Q: The target is a bacterial 2-iminobutanoate/2-iminopropanoate deaminase: MSGTAPIDPSTGELVKGPVQAQVAQCLRNISAILTAAGSSLEKAVSATLIVADEEDFAGANEEWLKWFPQNPPARQGAKMPVRIADMKVSIAMIAEA

The starting binder is a nanobody: QVQLVESGGGLVQAGGSLRLSCAASGRIFGDYFMGWFRQAPGKEREFVAVVFESGGFTDYAHSVKGRFTISRDNAKNTVYLQMNSLKPEDTAVYYCAVIVFDAIEGAYEYWGQGTQVTVSS

Where do they meet?

A: Every structure and binding outcome here is computed, not measured. Numbering runs sequentially along each chain, without an antibody scheme. The binder's CDR3 lies against target strands bearing T48, I50, Q76 and A92 to I94, mixing backbone hydrogen bonds with hydrophobic packing. CDR and framework side chains cover the target loop from M80 to M87, while CDR1 and CDR2 also reach the target's N-terminal region.

Q: Round 1 edits the binder with G30D and F33R. What happens?

A: Predicted binding is greatly reduced. In CDR1, G30 only grazes target S2, but F33 rests against target A5, I84 and M87. Arginine may suit that nonpolar patch poorly, or aspartate may strain the loop. The variant has no reliable pose to settle it.

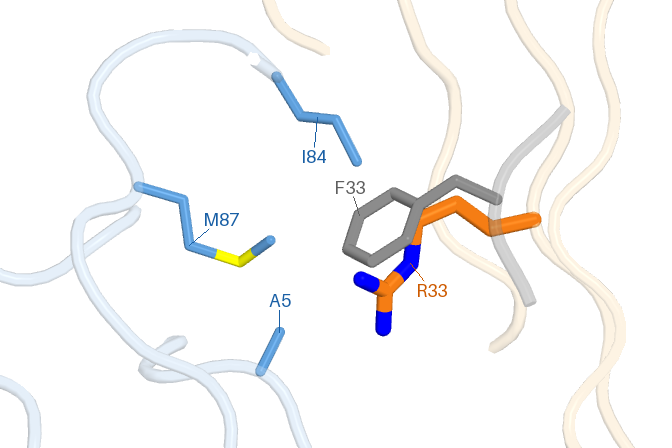
F33R overlaid on the earlier pose near target A5, I84 and M87, with the old side chain gray, the new one orange and target residues blue. Here and below, any dashes link polar atoms that lie close in one sampled model; the description keeps to bonds found in a majority of the models.

Q: What about D31T and E105T in round 2?

A: Predicted binding is essentially unchanged. CDR1 position 31 trades its contact with target S2 for packing and a hydrogen bond to the backbone of target G3. CDR3 position 105 makes no lasting contact either way. Binder F52 gains target I7 while binder F47 loses target A85, so the changes may cancel. The starting design remains the incumbent, the best so far.

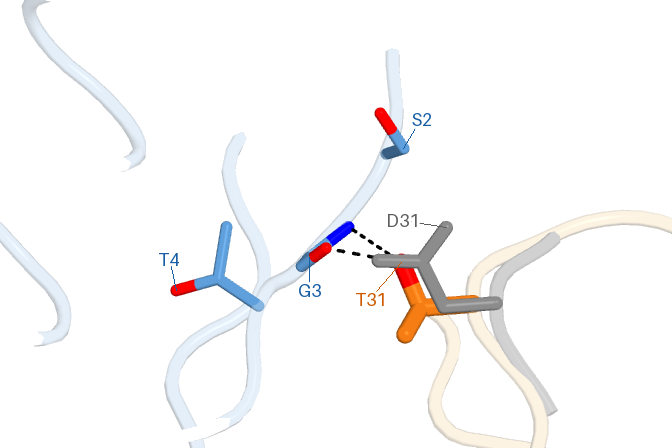
D31T beside target S2, G3 and T4.

Q: Round 3 combines D31T with D59W. How does that fare?

A: It outperforms the incumbent in silico, and both edits are carried forward. In CDR2, D59 touches only target A85, whereas W59 also spans target I7 and L14. T31 lies against target G3, and binder F57 shifts from target L14 to G12. A broad ring bridging nonpolar residues is a plausible explanation, though D59W is not tested alone.

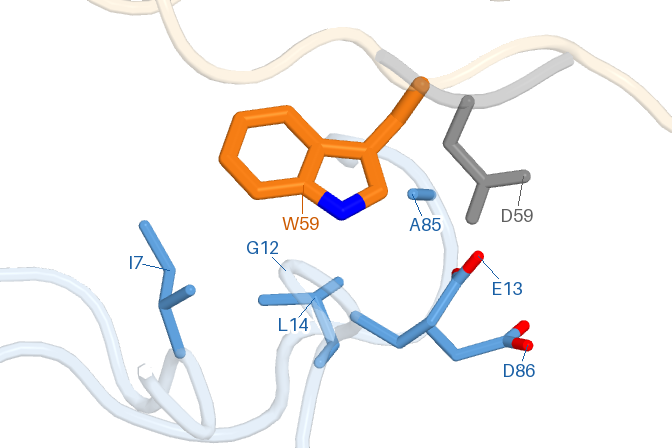
D59W among target I7, G12, E13, L14, A85 and D86.

Q: And F57L with G106N in round 4?

A: The pair is predicted to be very harmful. F57 in CDR2 covers target I7 and G12, and G106 in CDR3 skims target T48. Leucine may lack the ring's reach, or the loop may need glycine's flexibility, but the variant cannot be placed with confidence.

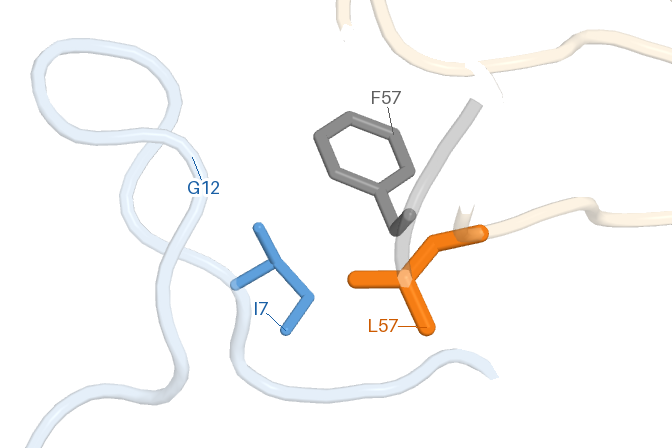
F57L near target I7 and G12.

Q: What do W59D and Y108L do in round 5?

A: They are predicted to weaken binding. Aspartate at 59 keeps target A85 but gives up I7 and L14, and binder F101 loses target M80. CDR3 position 108 has no stable contact before or after. The lost tryptophan packing is the likelier cause, although an indirect effect of Y108L is possible.

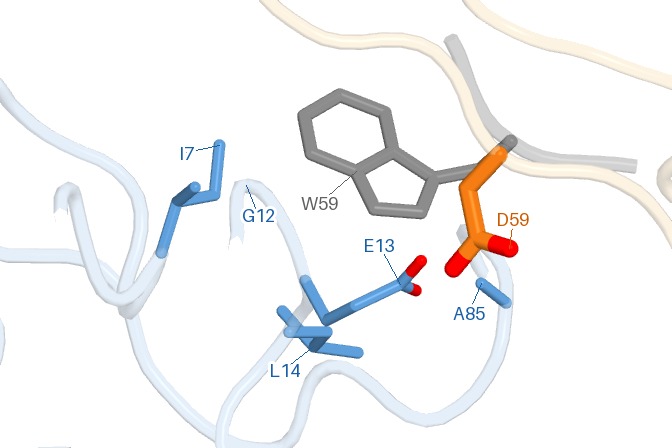
W59D with target I7, G12, E13, L14 and A85.

Q: Round 6 pairs W59D with D102S. What is the result?

A: It underperforms in silico. Position 59 again retains only target A85, and framework F47 loses target I84 and A85. CDR3 position 102 makes only glancing contact as either residue. This shared loss with round 5 supports the inference that the large ring matters.

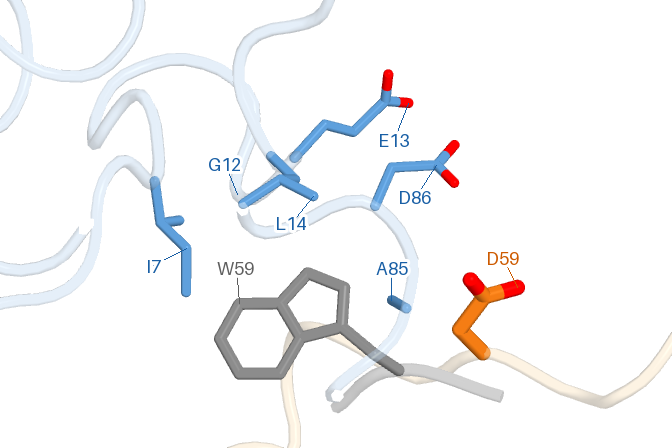
W59D with target I7, G12, E13, L14, A85 and D86.

Q: How about D102W and E109L in round 7?

A: Predicted binding is sharply reduced, and no dependable pose emerges. In the incumbent's CDR3, D102 brushes target T48 and A92, and E109 leans on target P81. Tryptophan may be too bulky beside the strands, but the edits cannot be separated.

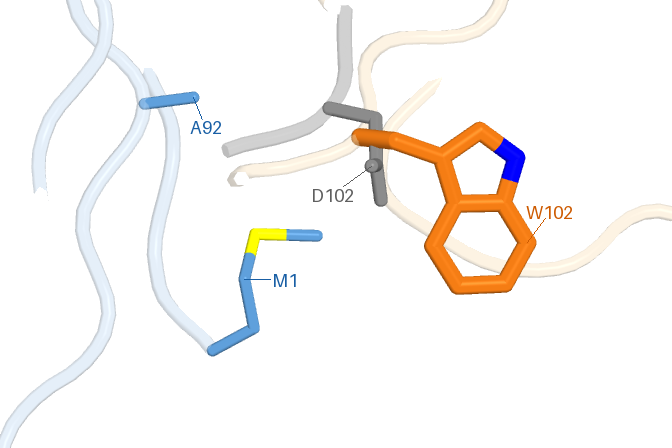
D102W overlaid on the earlier pose near target M1 and A92.

Q: Round 8 brings F33Y, F57Y and I99K. What follows?

A: The trio is predicted to weaken binding greatly, leaving its placement uncertain. The tyrosines add hydroxyls to rings facing largely nonpolar surfaces. I99 in CDR3 sits against target V82 and I84, where burying a lysine's charge could be especially costly.

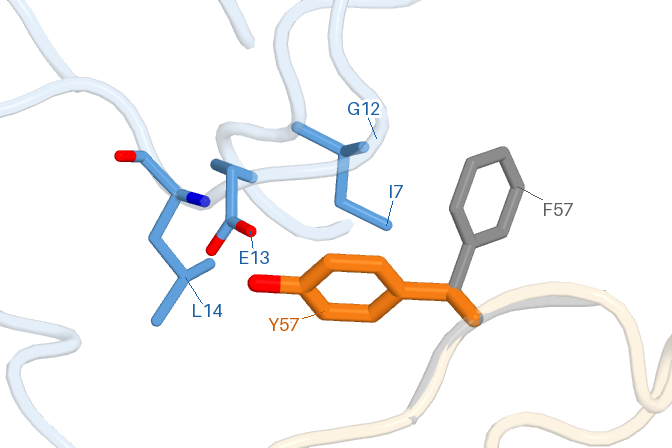
F57Y overlaid on the earlier pose near target I7, G12, E13 and L14.

Q: And round 9, with T31D and A107G?

A: It underperforms badly in silico. The incumbent's T31 touches target G3, and A107 in CDR3 touches target P81. The variant lacks a trustworthy pose. Since the starting design accommodates D31, I suspect the glycine, which removes a methyl group and may loosen the loop.

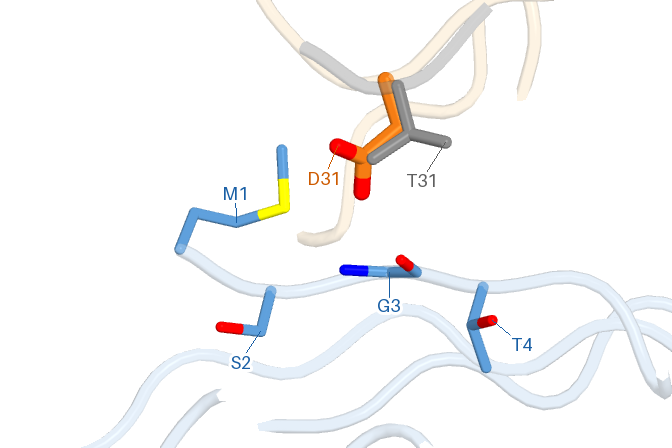
T31D overlaid on the earlier pose near target M1 to T4.

Q: What comes of T31N and E109K in round 10?

A: Together they are predicted to be very harmful. Asparagine replaces the branched side chain next to target G3, and lysine reverses the charge next to target P81. With no credible pose, contacts cannot show which matters.

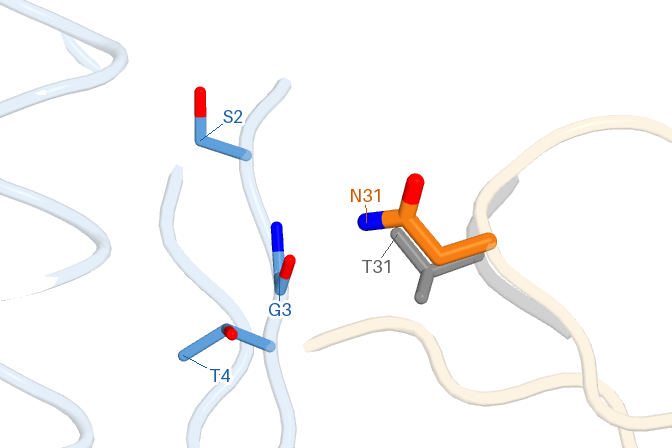
T31N overlaid on the earlier pose near target S2, G3 and T4.

Q: Round 11 makes F33K and D102E. How does it compare?

A: Predicted binding is greatly improved, and this becomes the incumbent. K33 gives up phenylalanine's packing and hydrogen-bonds to the backbone of target G3. Binder F52 takes over target A5 and M87, binder E53 bonds to target S2, and the backbone of E102 bonds to target T48. Some packing goes, including binder W59 against target I7. The pair seems to add polar anchoring while another ring covers much of the vacated patch, though neither edit can take sole credit.

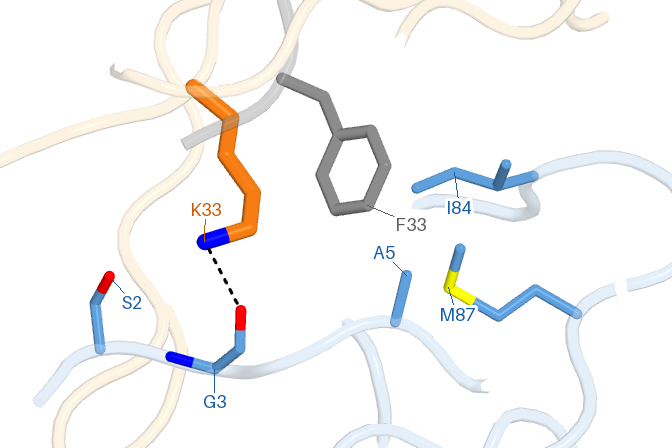
F33K among target S2, G3, A5, I84 and M87.

Q: What about E102D, I104T and E109V in round 12?

A: They are predicted to strengthen binding, and all three CDR3 edits are kept. D102 preserves the backbone bond to target T48, so that bond does not require glutamate. T104 keeps its backbone bond to target Q76 but loses isoleucine's contact with target I94. V109 covers target P81 and V82 as glutamate does, perhaps with a better hydrophobic match. Elsewhere, binder K33 gains a bond to target S2 and binder F101 moves from target P81 to M80, while binder A103 loses its bond to target Q76.

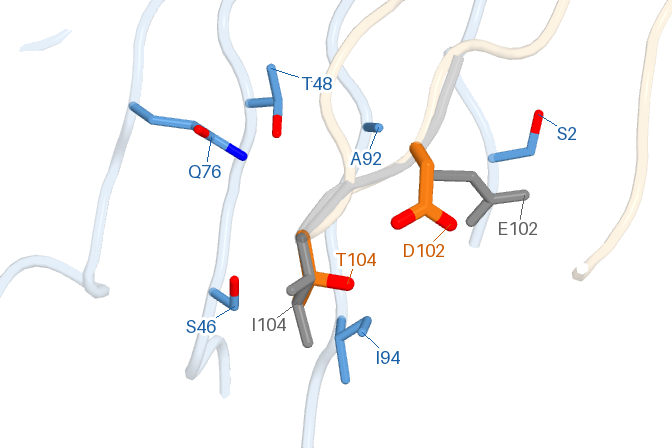
I104T and E102D with target S2, S46, T48, Q76, A92 and I94.

Q: Round 13 tries F29S and S54Y. What happens?

A: Predicted binding is reduced. CDR1 position 29 has no persistent contact in either form, and Y54 in CDR2 merely grazes target T4. Yet binder K33 loses its bond to target S2, and binder F57 loses target A5 and L14. The effect may be indirect, through loop shape.

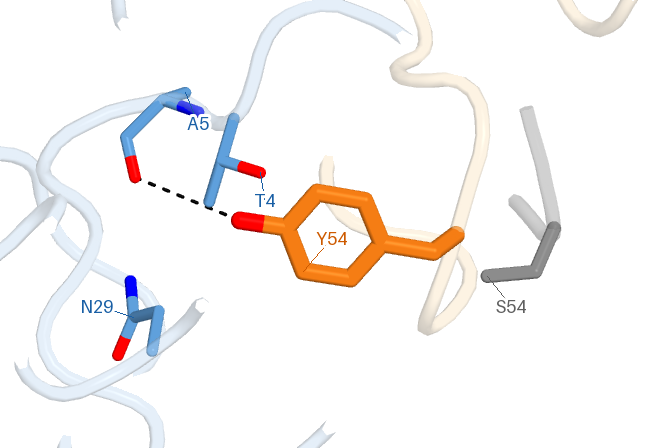
S54Y near target T4, A5 and N29, with the old binder overlaid on the new pose.

Q: And F52P with E53D in round 14?

A: This variant underperforms severely in silico and has no reliable pose. Both sites are in CDR2. Proline removes the ring lying on target A5 and M87 and constrains the backbone, while aspartate may be too short to keep E53's hydrogen bond to target S2.

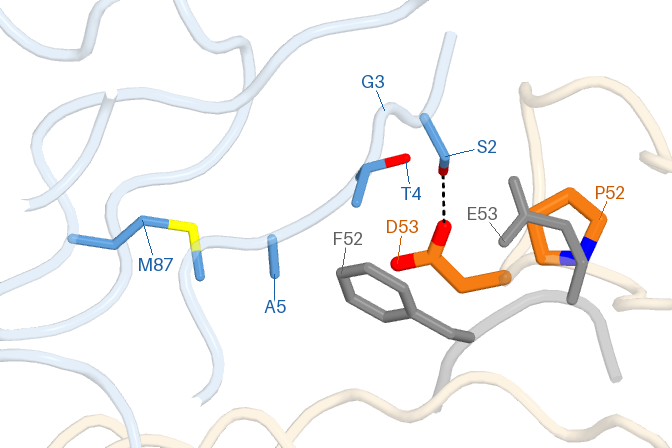
F52P and E53D near target S2 to A5 and M87.

Q: How do F52Q and T104I fare in round 15?

A: They are predicted to weaken binding greatly. I104 regains target I94, but Q52 lets go of target A5 and M87, and binder K33 and E53 both lose their bonds to target S2. Earlier incumbents carry I104, so the missing ring at 52 is the likelier cause.

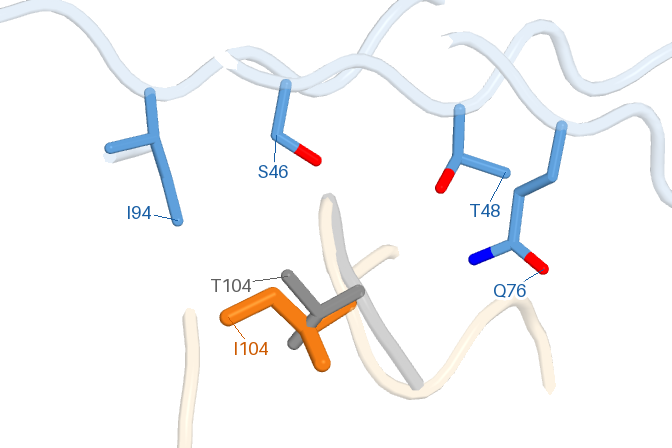
T104I with target S46, T48, Q76 and I94.

Q: Round 16 has K33R, F57L and F101I. What is the outcome?

A: Predicted binding is steeply reduced, with no convincing placement. In the incumbent, K33 bonds to target S2 and G3, F57 covers target A5, I7 and L14, and F101 in CDR3 nestles among target G3, I50, M80 and S90. Each edit preserves charge or hydrophobicity, which suggests that shape matters at one or more of these sites.

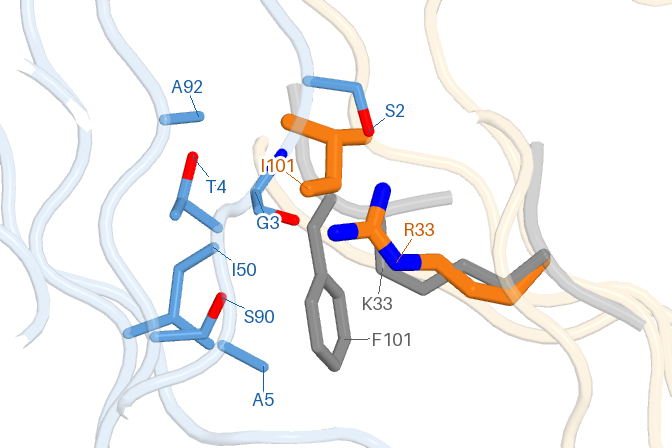
F101I and K33R overlaid on the earlier pose near target S2 to A5, I50, S90 and A92.

Q: What do W59L and E105N do in round 17?

A: They are predicted to be harmful. By now W59 contacts target E13, L14, A85 and D86, with hydrogen bonds to D86 and the A85 backbone. Leucine holds only L14 and A85, and its side chain cannot hydrogen-bond. Position 105 loses just a faint touch on target Q76. A new salt bridge from binder K65 to target E13 apparently does not compensate.

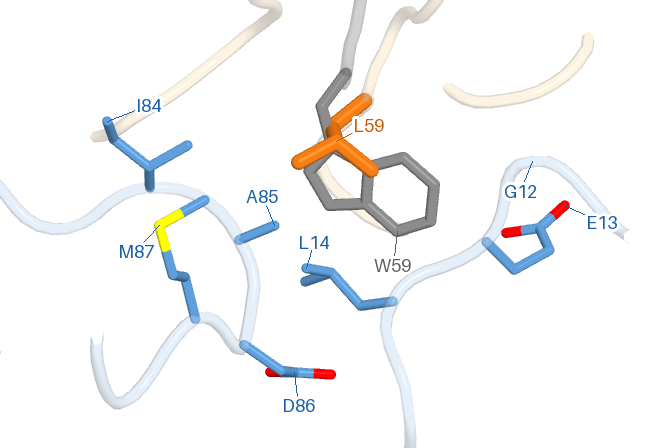
W59L between target G12 to L14 and I84 to M87.

Q: And F57M with F101M in round 18?

A: The pair underperforms by a wide margin in silico. M57 retains only target I7. M101 keeps the backbone bonds to target S2 and G3 and touches target I50 and P81, but loses M80 and S90. Binder W59 also loses target D86. Flexible methionines seem to fill these spaces less well than flat rings.

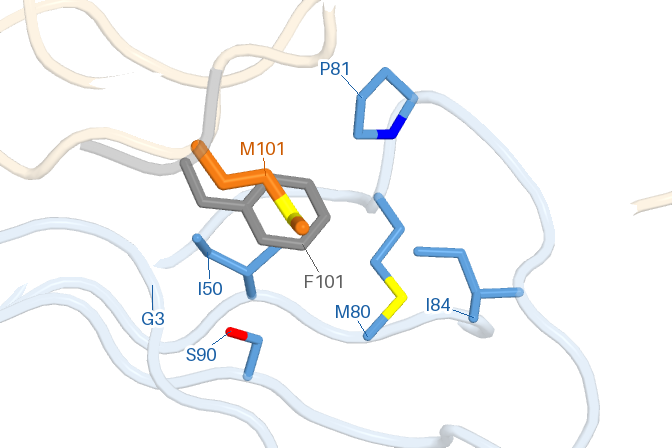
F101M among target G3, I50, M80, P81, I84 and S90.

Q: Which design is best overall?

A: The round 12 design, whose predicted binding is greatly improved over the start and whose interface is modelled with confidence. It carries D31T, F33K, D59W, I104T and E109V: QVQLVESGGGLVQAGGSLRLSCAASGRIFGTYKMGWFRQAPGKEREFVAVVFESGGFTWYAHSVKGRFTISRDNAKNTVYLQMNSLKPEDTAVYYCAVIVFDATEGAYVYWGQGTQVTVSS

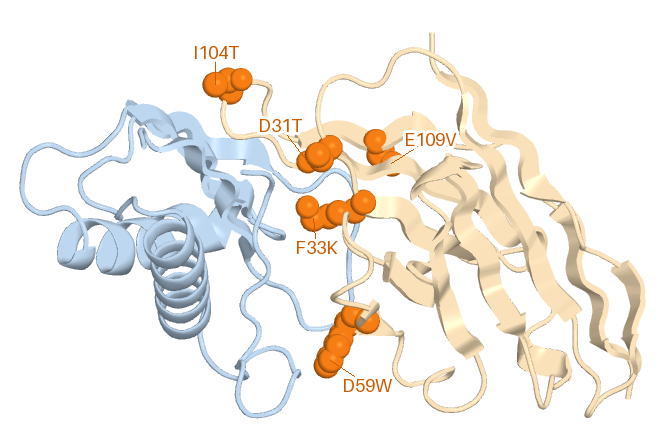
The final complex, with the target pale blue, the binder pale orange and side chains that differ from the start as orange spheres.

Q: What does this target want from a binder?

A: The predictions favor polar partners for target S2 and G3, supplied by binder K33, E53 and the F101 backbone. Around these they favor aromatic rings: binder F52 on target A5 and M87, F57 on target A5, I7 and L14, W59 bridging target L14 to A85 and D86, and F101 against target I50 and M80.

Along the strands, binder positions 102 to 104 bond through their backbones to target S46, T48 and Q76, with the small A103 packed against target A92 to I94. The target stretch from P81 to A85 suits nonpolar cover from binder I99, A107 and V109 and framework F37, F47 and W111.

The predictions argue against nonaromatic replacements at binder 52, 57, 59 and 101. More tentatively, they disfavor arginine at 33, lysine at 99 or 109, great bulk at 102, and edits that may reshape the loops. Every round changes several residues, so each single-position preference remains an inference.